Biochemist: This site on an SH3b domain-containing protein from Pseudomonadota mixes greasy side chains, charged groups and exposed backbone. How can a binder cover the first while satisfying the polar atoms it takes away from water?

The target is: MCQRVSSWMTVLSRALLLCLPALAVQAADYRSVEPGEGSAAAILYDSPSKKGVPQFIIRRYTPVEVVVNLEGWAKVRDAAGGLAWIERAALADRRTLQVTADRAEVHQAADTASPLAFQAEKGVALELLEAGPAGWAKVRHRDGQTGYLRANQVWGL

The starting 67-residue minibinder is: MKKKTIRVKIEAKNKRDAFFKILKVLDKIGLDDDIELFIEVKIEDDGKPEYVLREKFRNNNRLSLKD

Predicted complex (target, then binder):
């Protein structure tokens, strides 16, 4: 499923009424891996076909970036930059983030001085609740704990 | 910090069979972040047993088989 391209580019106006074409910036299309039946993981293939060669197993709730859409299939990129094909039925509109820091510090408020709510190790997937305030994201762990972490500690934001 | 270590040995006819058997193991274990999972896969596709995965599957959300 292609997201609508939405971007705001400031058109610079000067004494000369130059009309610069707006650069269309396509927002990254992040999805969560959520295969049917509550399955814990999905297979990534080398081609957009069920007869393709399985290359990877990716866990439920892992964020991926959709870079190519075909009928029934998506080519996706993961946090490591790898590319592979997944059935679109295994992707959900939900947003998740993957911890890239060795240990993400998740605070009770969007402030490094606030007490920690919990910590999450590298590779853990967290549901994105709010993108912000600037430099932060509000997240939820699968055990129900919520809090704020620094944006530079995750991938998929 | 209390982590469970689970070691699983899988025998498979080929790489494709191995991937689907791994999925079944993951479904059984679930999504517990406190589990360190070691999966060893043996494939006898060409008449020789071959180990294609001997990695810890902890907080890594991506798992691949070696050729």
């Amino acid at each position: 499923m292609c997201q609508r391209v939405s971007s705001w580019m400031t058109v610079l106006s000067r004494a000369l009424l130059l009309c610069l074409p707006a650069l269309a910036v396509q927002a990254a299309d992040y999805r969560s891996v959520e295969p049917g039946e509550g399955s814990a993981a999905a297979i990534l293939y080398d081609s957009p076909s069920k007869k393709g060669v399985p290359q990877f197993i990716i866990r439920r709730y892992t964020p991926v970036e959709v870079v190519v859409n075909l009928e029934g299939w998506a080519k996706v990129r993961d946090a490591a930059g790898g590319l592979a094909w997944i059935e679109r039925a295994a992707l959900a509109d939900r947003r998740t983030l993957q911890v890239t820091a060795d240990r993400a510090e998740v605070h009770q408020a969007a402030d490094t001085a606030s007490p920690l709510a919990f910590q999450a190790e590298k590779g853990v997937a967290l549901e994105l609740l709010e993108a912000g305030p600037a430099g932060w994201a509000k997240v939820r762990h699968r055990d129900g704990q919520t809090g704020y972490l620094r944006a530079n500690q995750v991938w998929g934001l | 910090m209390k982590k469970k270590t689970i070691r699983v040995k899988i025998e498979a006819k080929n790489k494709r069979d191995a991937f689907f058997k791994i999925l079944k193991v993951l479904d059984k274990i679930g999504l517990d972040d406190d589990i360190e999972l070691f999966i060893e896969v043996k494939i006898e596709d060409d008449g020789k047993p071959e180990y294609v995965l001997r990695e810890k599957f902890r907080n890594n959300n991506r798992l691949s088989l070696k050729d």

Structural biologist: We have only predictions to go on. Every structure and outcome here is computed, a plausible guess rather than a measurement.

Biochemist: What does L31Y+R62I do to the binder?

Structural biologist: Predicted affinity rises, and this mutant becomes the parent, the design we build on. The loop tyrosine keeps target Y61 and R142 as neighbours and trades A40 and R60 for R59. The strand isoleucine gives up a salt bridge to target D78 but adds hydrophobic contact with I58. Either replacement could be responsible.

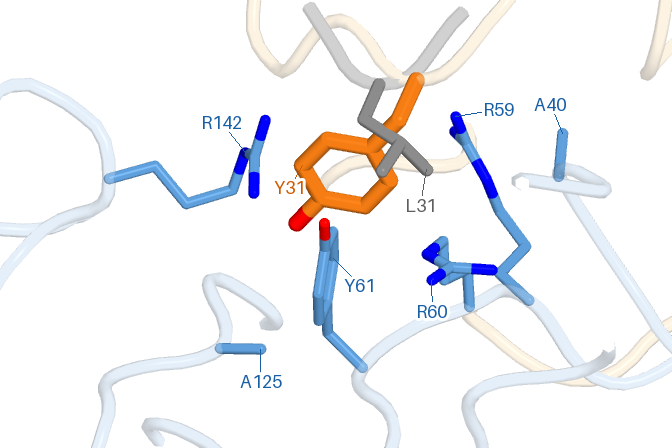
L31Y, with the old side chain gray, the new one orange, and target residues including R59, Y61 and R142 blue. Only one of the repeated predictions is pictured each time, with dashes for its possible hydrogen bonds; only those that persist from model to model count as bonds in the text.

Biochemist: And F57Y+N61Q?

Structural biologist: It scores below the parent. The tyrosine adds a hydrogen bond to target R59, but glutamine loses the asparagine's backbone pairing with R59 and its hydrogen bonds to target Q98 and G123, which probably outweighs the gain.

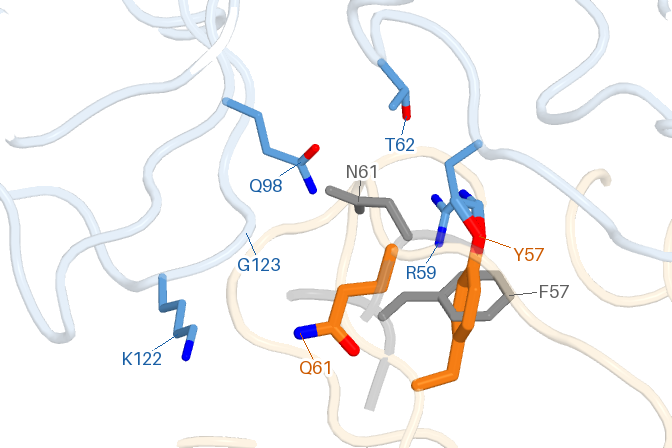
F57Y+N61Q near target R59, Q98 and G123.

Biochemist: What about F20Y+N61Q?

Structural biologist: Predicted affinity falls. The helix ring stays against target I43, and its new hydroxyl reaches Y45. Binder position 61 again loses its hydrogen bonds, suggesting that the longer amide fits poorly.

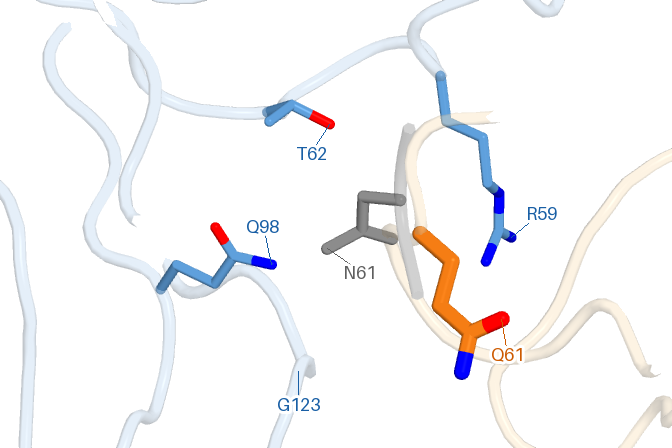
N61Q beside target R59, T62, Q98 and G123.

Biochemist: How does F19N+F57G fare?

Structural biologist: It is predicted to bind far worse. Binder F19 lies across target P54, Q55, F56 and I57, whereas the small, polar asparagine reaches only P54. Glycine meanwhile removes the ring resting on target R59, so hydrophobic cover shrinks in both places.

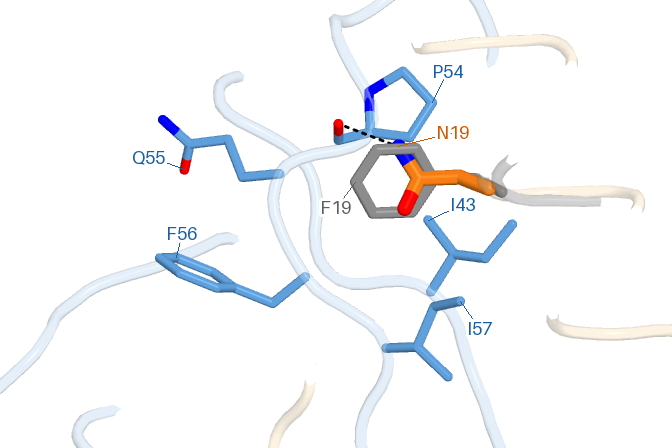
F19N facing target P54 through I57.

Biochemist: What happens with L26F+G30I?

Structural biologist: It is inferior by the score. Phenylalanine settles against target A41 and I57, which leucine only grazes, but the isoleucine finds no steady partner. Binder Y31 also leaves target Y61, so the added bulk may disturb existing contacts.

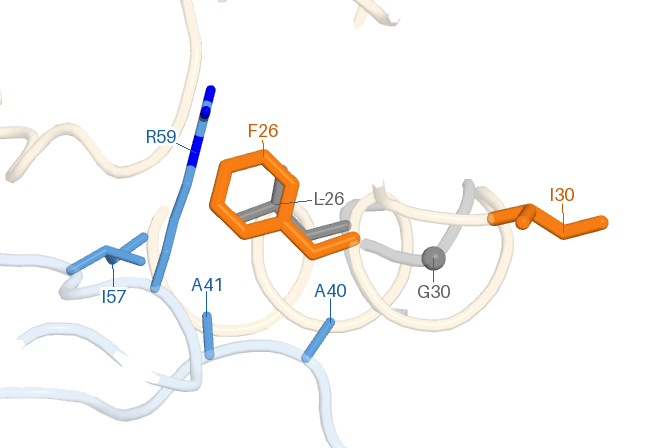
L26F+G30I near target A40, A41 and I57.

Biochemist: And R16V+F20I in the helix?

Structural biologist: Predicted affinity falls. Binder R16 donates hydrogen bonds to the backbone of target K50 and G52, and binder F20 covers target I43. Both shorter, branched replacements lose steady contact, apparently lacking the reach.

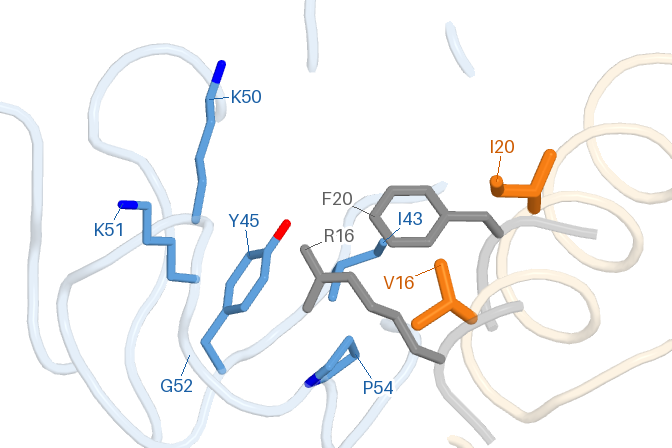
R16V+F20I with target I43, K50, G52 and P54.

Biochemist: Where does I22Y+N61Q land?

Structural biologist: Far below the parent by the score. Tyrosine touches target I57 just as isoleucine does, while glutamine has no stable hold on the target. N61Q is a recurring suspect, though it never appears alone.

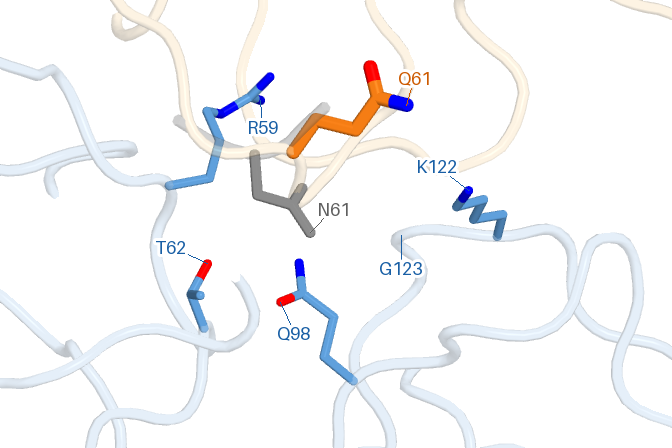
N61Q with target R59, Q98, K122 and G123.

Biochemist: What about L23F by itself?

Structural biologist: Predicted affinity falls sharply. The ring retains leucine's contacts with target A41 and I43 and adds A42, so the contacts don't explain it. Perhaps a rigid ring seats the helix less comfortably.

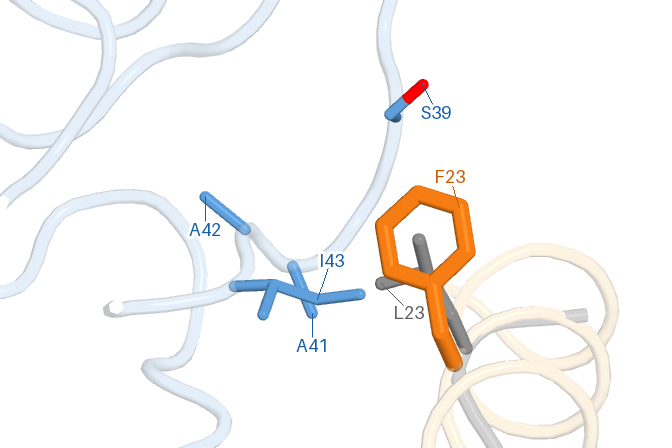
L23F against target A41, A42 and I43.

Biochemist: And I22Q+L63Y?

Structural biologist: This mutant is predicted to bind far worse. Glutamine still meets target I57, but puts a polar group by a hydrocarbon. Binder position 63 loses its backbone hydrogen bond to that same residue, which plausibly loosens the strand pairing.

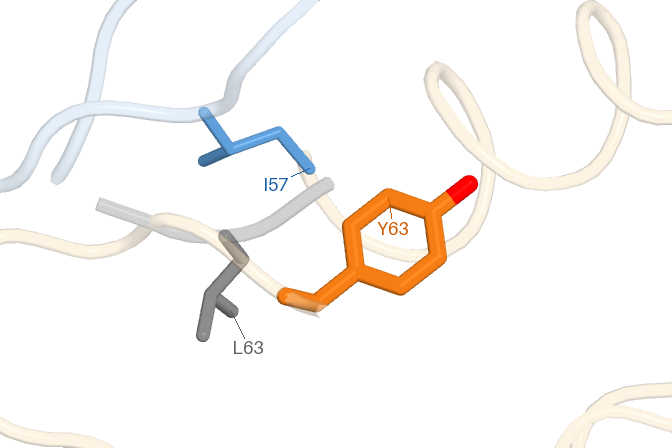
L63Y with target I57.

Biochemist: How about I22F+F57I?

Structural biologist: It scores below the parent. Binder position 22 keeps its contact with target I57, but the new loop isoleucine hardly reaches target R59. A flat ring may be the better surface for that arginine.

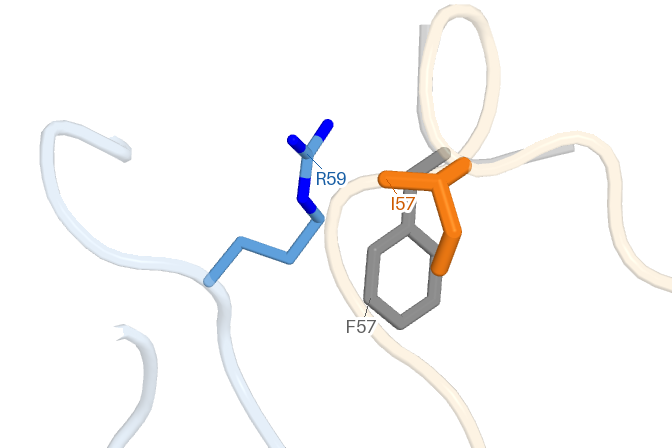
Binder F57I with target R59.

Biochemist: What does F19L do?

Structural biologist: Predicted affinity falls. Leucine preserves contact with target P54, Q55 and I57 but loses F56. Being hydrophobic seems insufficient without the breadth of a ring.

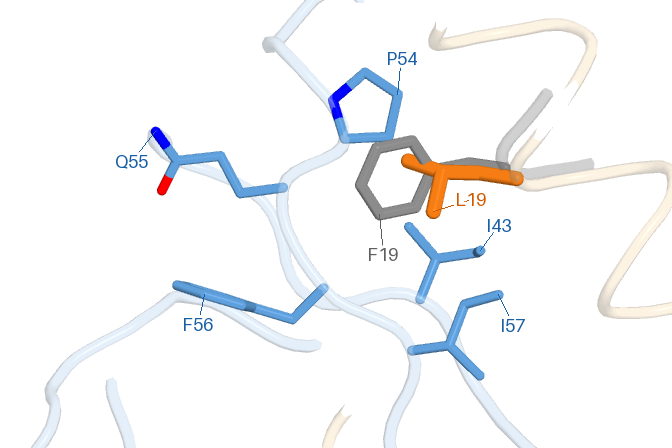
F19L facing target P54 through I57.

Biochemist: And F19Y+N61G?

Structural biologist: It scores above the parent and takes its place. Tyrosine keeps the ring's contacts and adds a hydrogen bond to the backbone of target Q55. Glycine gives up target T62, Q98 and G123 but, unlike glutamine, preserves backbone pairing with R59. That pairing may matter more than the side chain, although credit cannot be divided between the replacements.

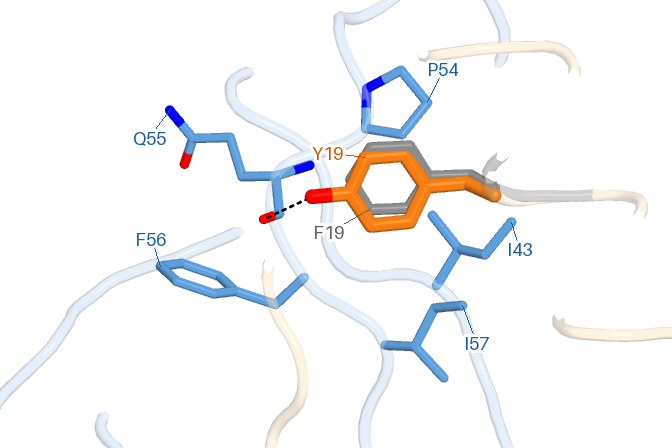
F19Y beside target P54, Q55, F56 and I57.

Biochemist: What comes of L23A+L63Q?

Structural biologist: It is predicted to bind worse. Glutamine maintains the backbone bond to target I57, but alanine cannot reach target A41 and I43 as leucine does. Uncovering that patch is the likelier cause.

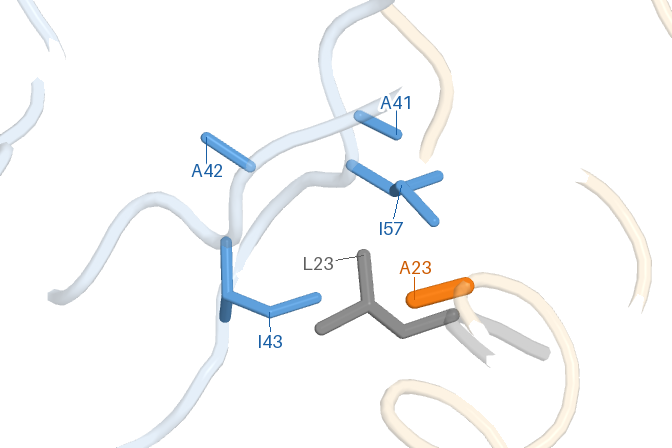
L23A near target A41, I43 and I57.

Biochemist: And N60T+S64L?

Structural biologist: It scores far below the parent. Binder position 60 only skims the target either way. Leucine stays against target F56 but loses serine's hydrogen bond to the Q55 backbone. Binder D32 and D33 also let go of target R59, so the damage may be spread out.

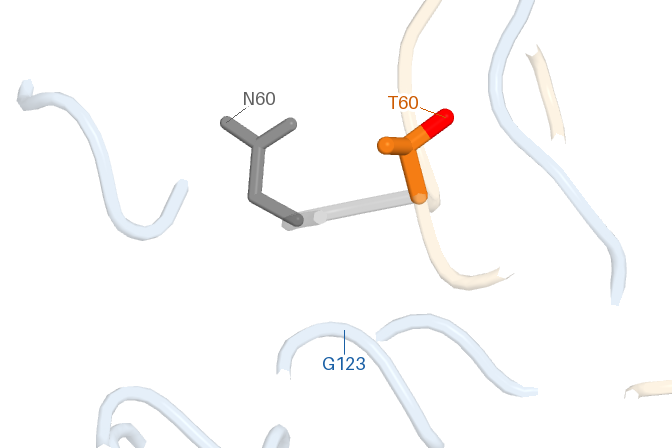
N60T near target G123, with the old binder laid onto the new pose.

Biochemist: What if Y31L restores the original leucine?

Structural biologist: Predicted affinity falls, so tyrosine itself helps in this parent. Leucine regains target A40 but leaves R59, as do binder D32 and D33. The ring may help arrange this loop around the arginine.

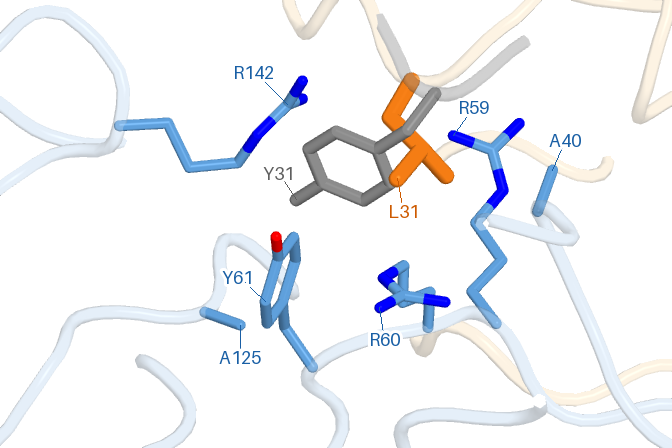
Y31L among target A40, R59, Y61 and R142.

Biochemist: How does Y19M+D32L compare?

Structural biologist: It is far inferior by the score. Methionine spans the same target residues as tyrosine but lacks the hydrogen bond to Q55. Leucine loses the backbone hydrogen bond between binder D32 and target R59.

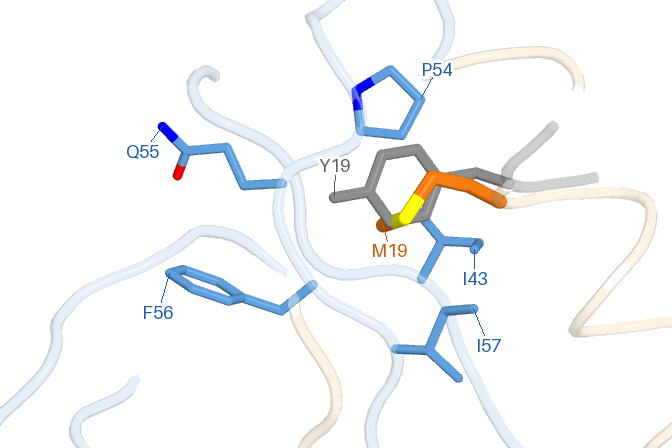
Y19M facing target P54 through I57.

Biochemist: What about D27E in the helix?

Structural biologist: It is predicted to bind worse. Aspartate rests against target S39 and hydrogen-bonds to the backbone of A40, while glutamate only brushes them. The charge is the same, so the extra methylene probably carries the carboxylate out of position.

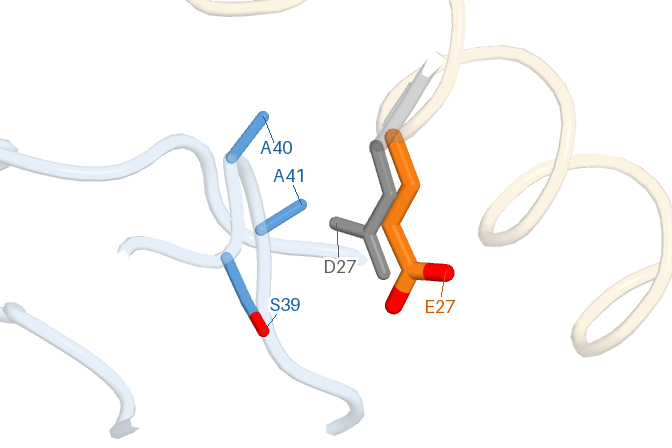
D27E near target S39, A40 and A41.

Biochemist: And Y19M alone?

Structural biologist: Predicted affinity falls steeply, so a large drop does not require D32L. The bond to target Q55 disappears, and binder D32 loses target R59 even when left unchanged. A flexible thioether seems a poor substitute for a rigid ring bearing a hydroxyl.

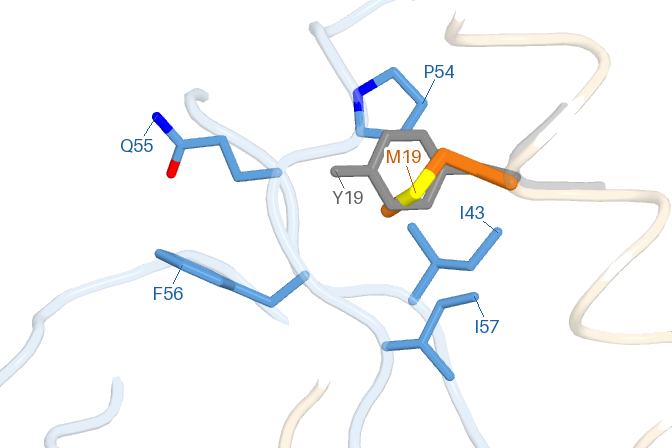
Y19M beside target P54, Q55, F56 and I57.

Biochemist: How does N59D fare?

Structural biologist: It is superior by the score and becomes the parent. This loop residue stays against target K122 and gains a hydrogen bond from its backbone to target Q98. Its negative charge may suit the nearby lysine, though no salt bridge appears. Elsewhere, binder D33 trades target R59 for H141, and binder K3 and Y31 lose target E121 and R142 respectively, so the contacts explain the gain only in part.

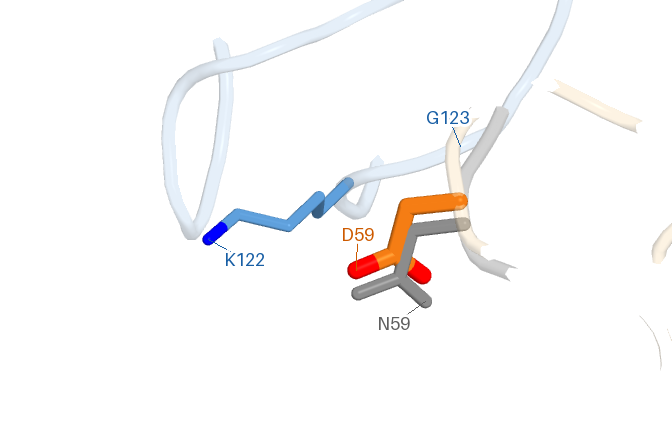
N59D near target K122 and G123.

Biochemist: Which design comes out best overall?

Structural biologist: That last mutant, which carries F19Y+L31Y+N59D+N61G+R62I. It is predicted to bind far better than the starting design, and its interface is modelled with confidence.

Its sequence is: MKKKTIRVKIEAKNKRDAYFKILKVLDKIGYDDDIELFIEVKIEDDGKPEYVLREKFRDNGILSLKD

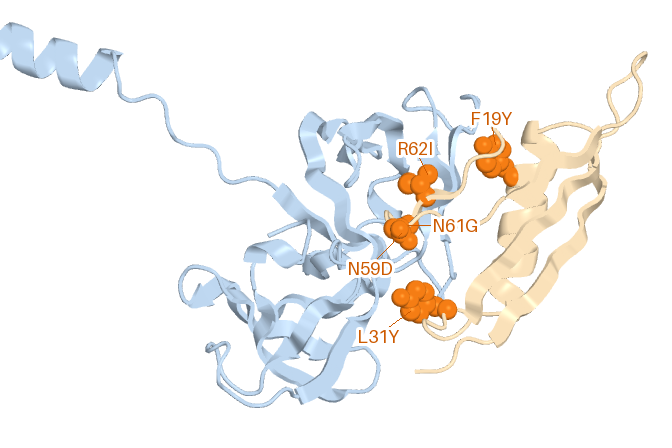
The whole final complex, with the target pale blue, the binder pale orange, and side chains that differ from the start as orange spheres.

Biochemist: So what does this target want from a binder?

Structural biologist: The predictions favor a helix covering the hydrophobic patch and a strand pairing with the target's backbone. On the helix, they favor an aromatic ring at binder position 19 across target P54 through I57, with tyrosine also bonding to Q55. Leucine at 23 seems the right size for target A41 and I43. Binder F20 and I22 supply further cover, while R16 and D27 satisfy target backbone at either end.

On the strand, binder positions 61 and 63 pair with target R59 and I57, and binder I62 lies between them against target F56 and I58. Glycine or asparagine at 61 keeps that pairing. In the loops, the predictions favor rings at binder positions 31 and 57 beside target R59, and aspartate at 59 beside target K122.

They argue against giving up the ring at 19, enlarging 23 or lengthening the acid at 27. Less certainly, because the evidence comes from paired replacements, they also disfavor shrinking 23, and glutamine at 61 or tyrosine at 63, where the backbone pairing is lost.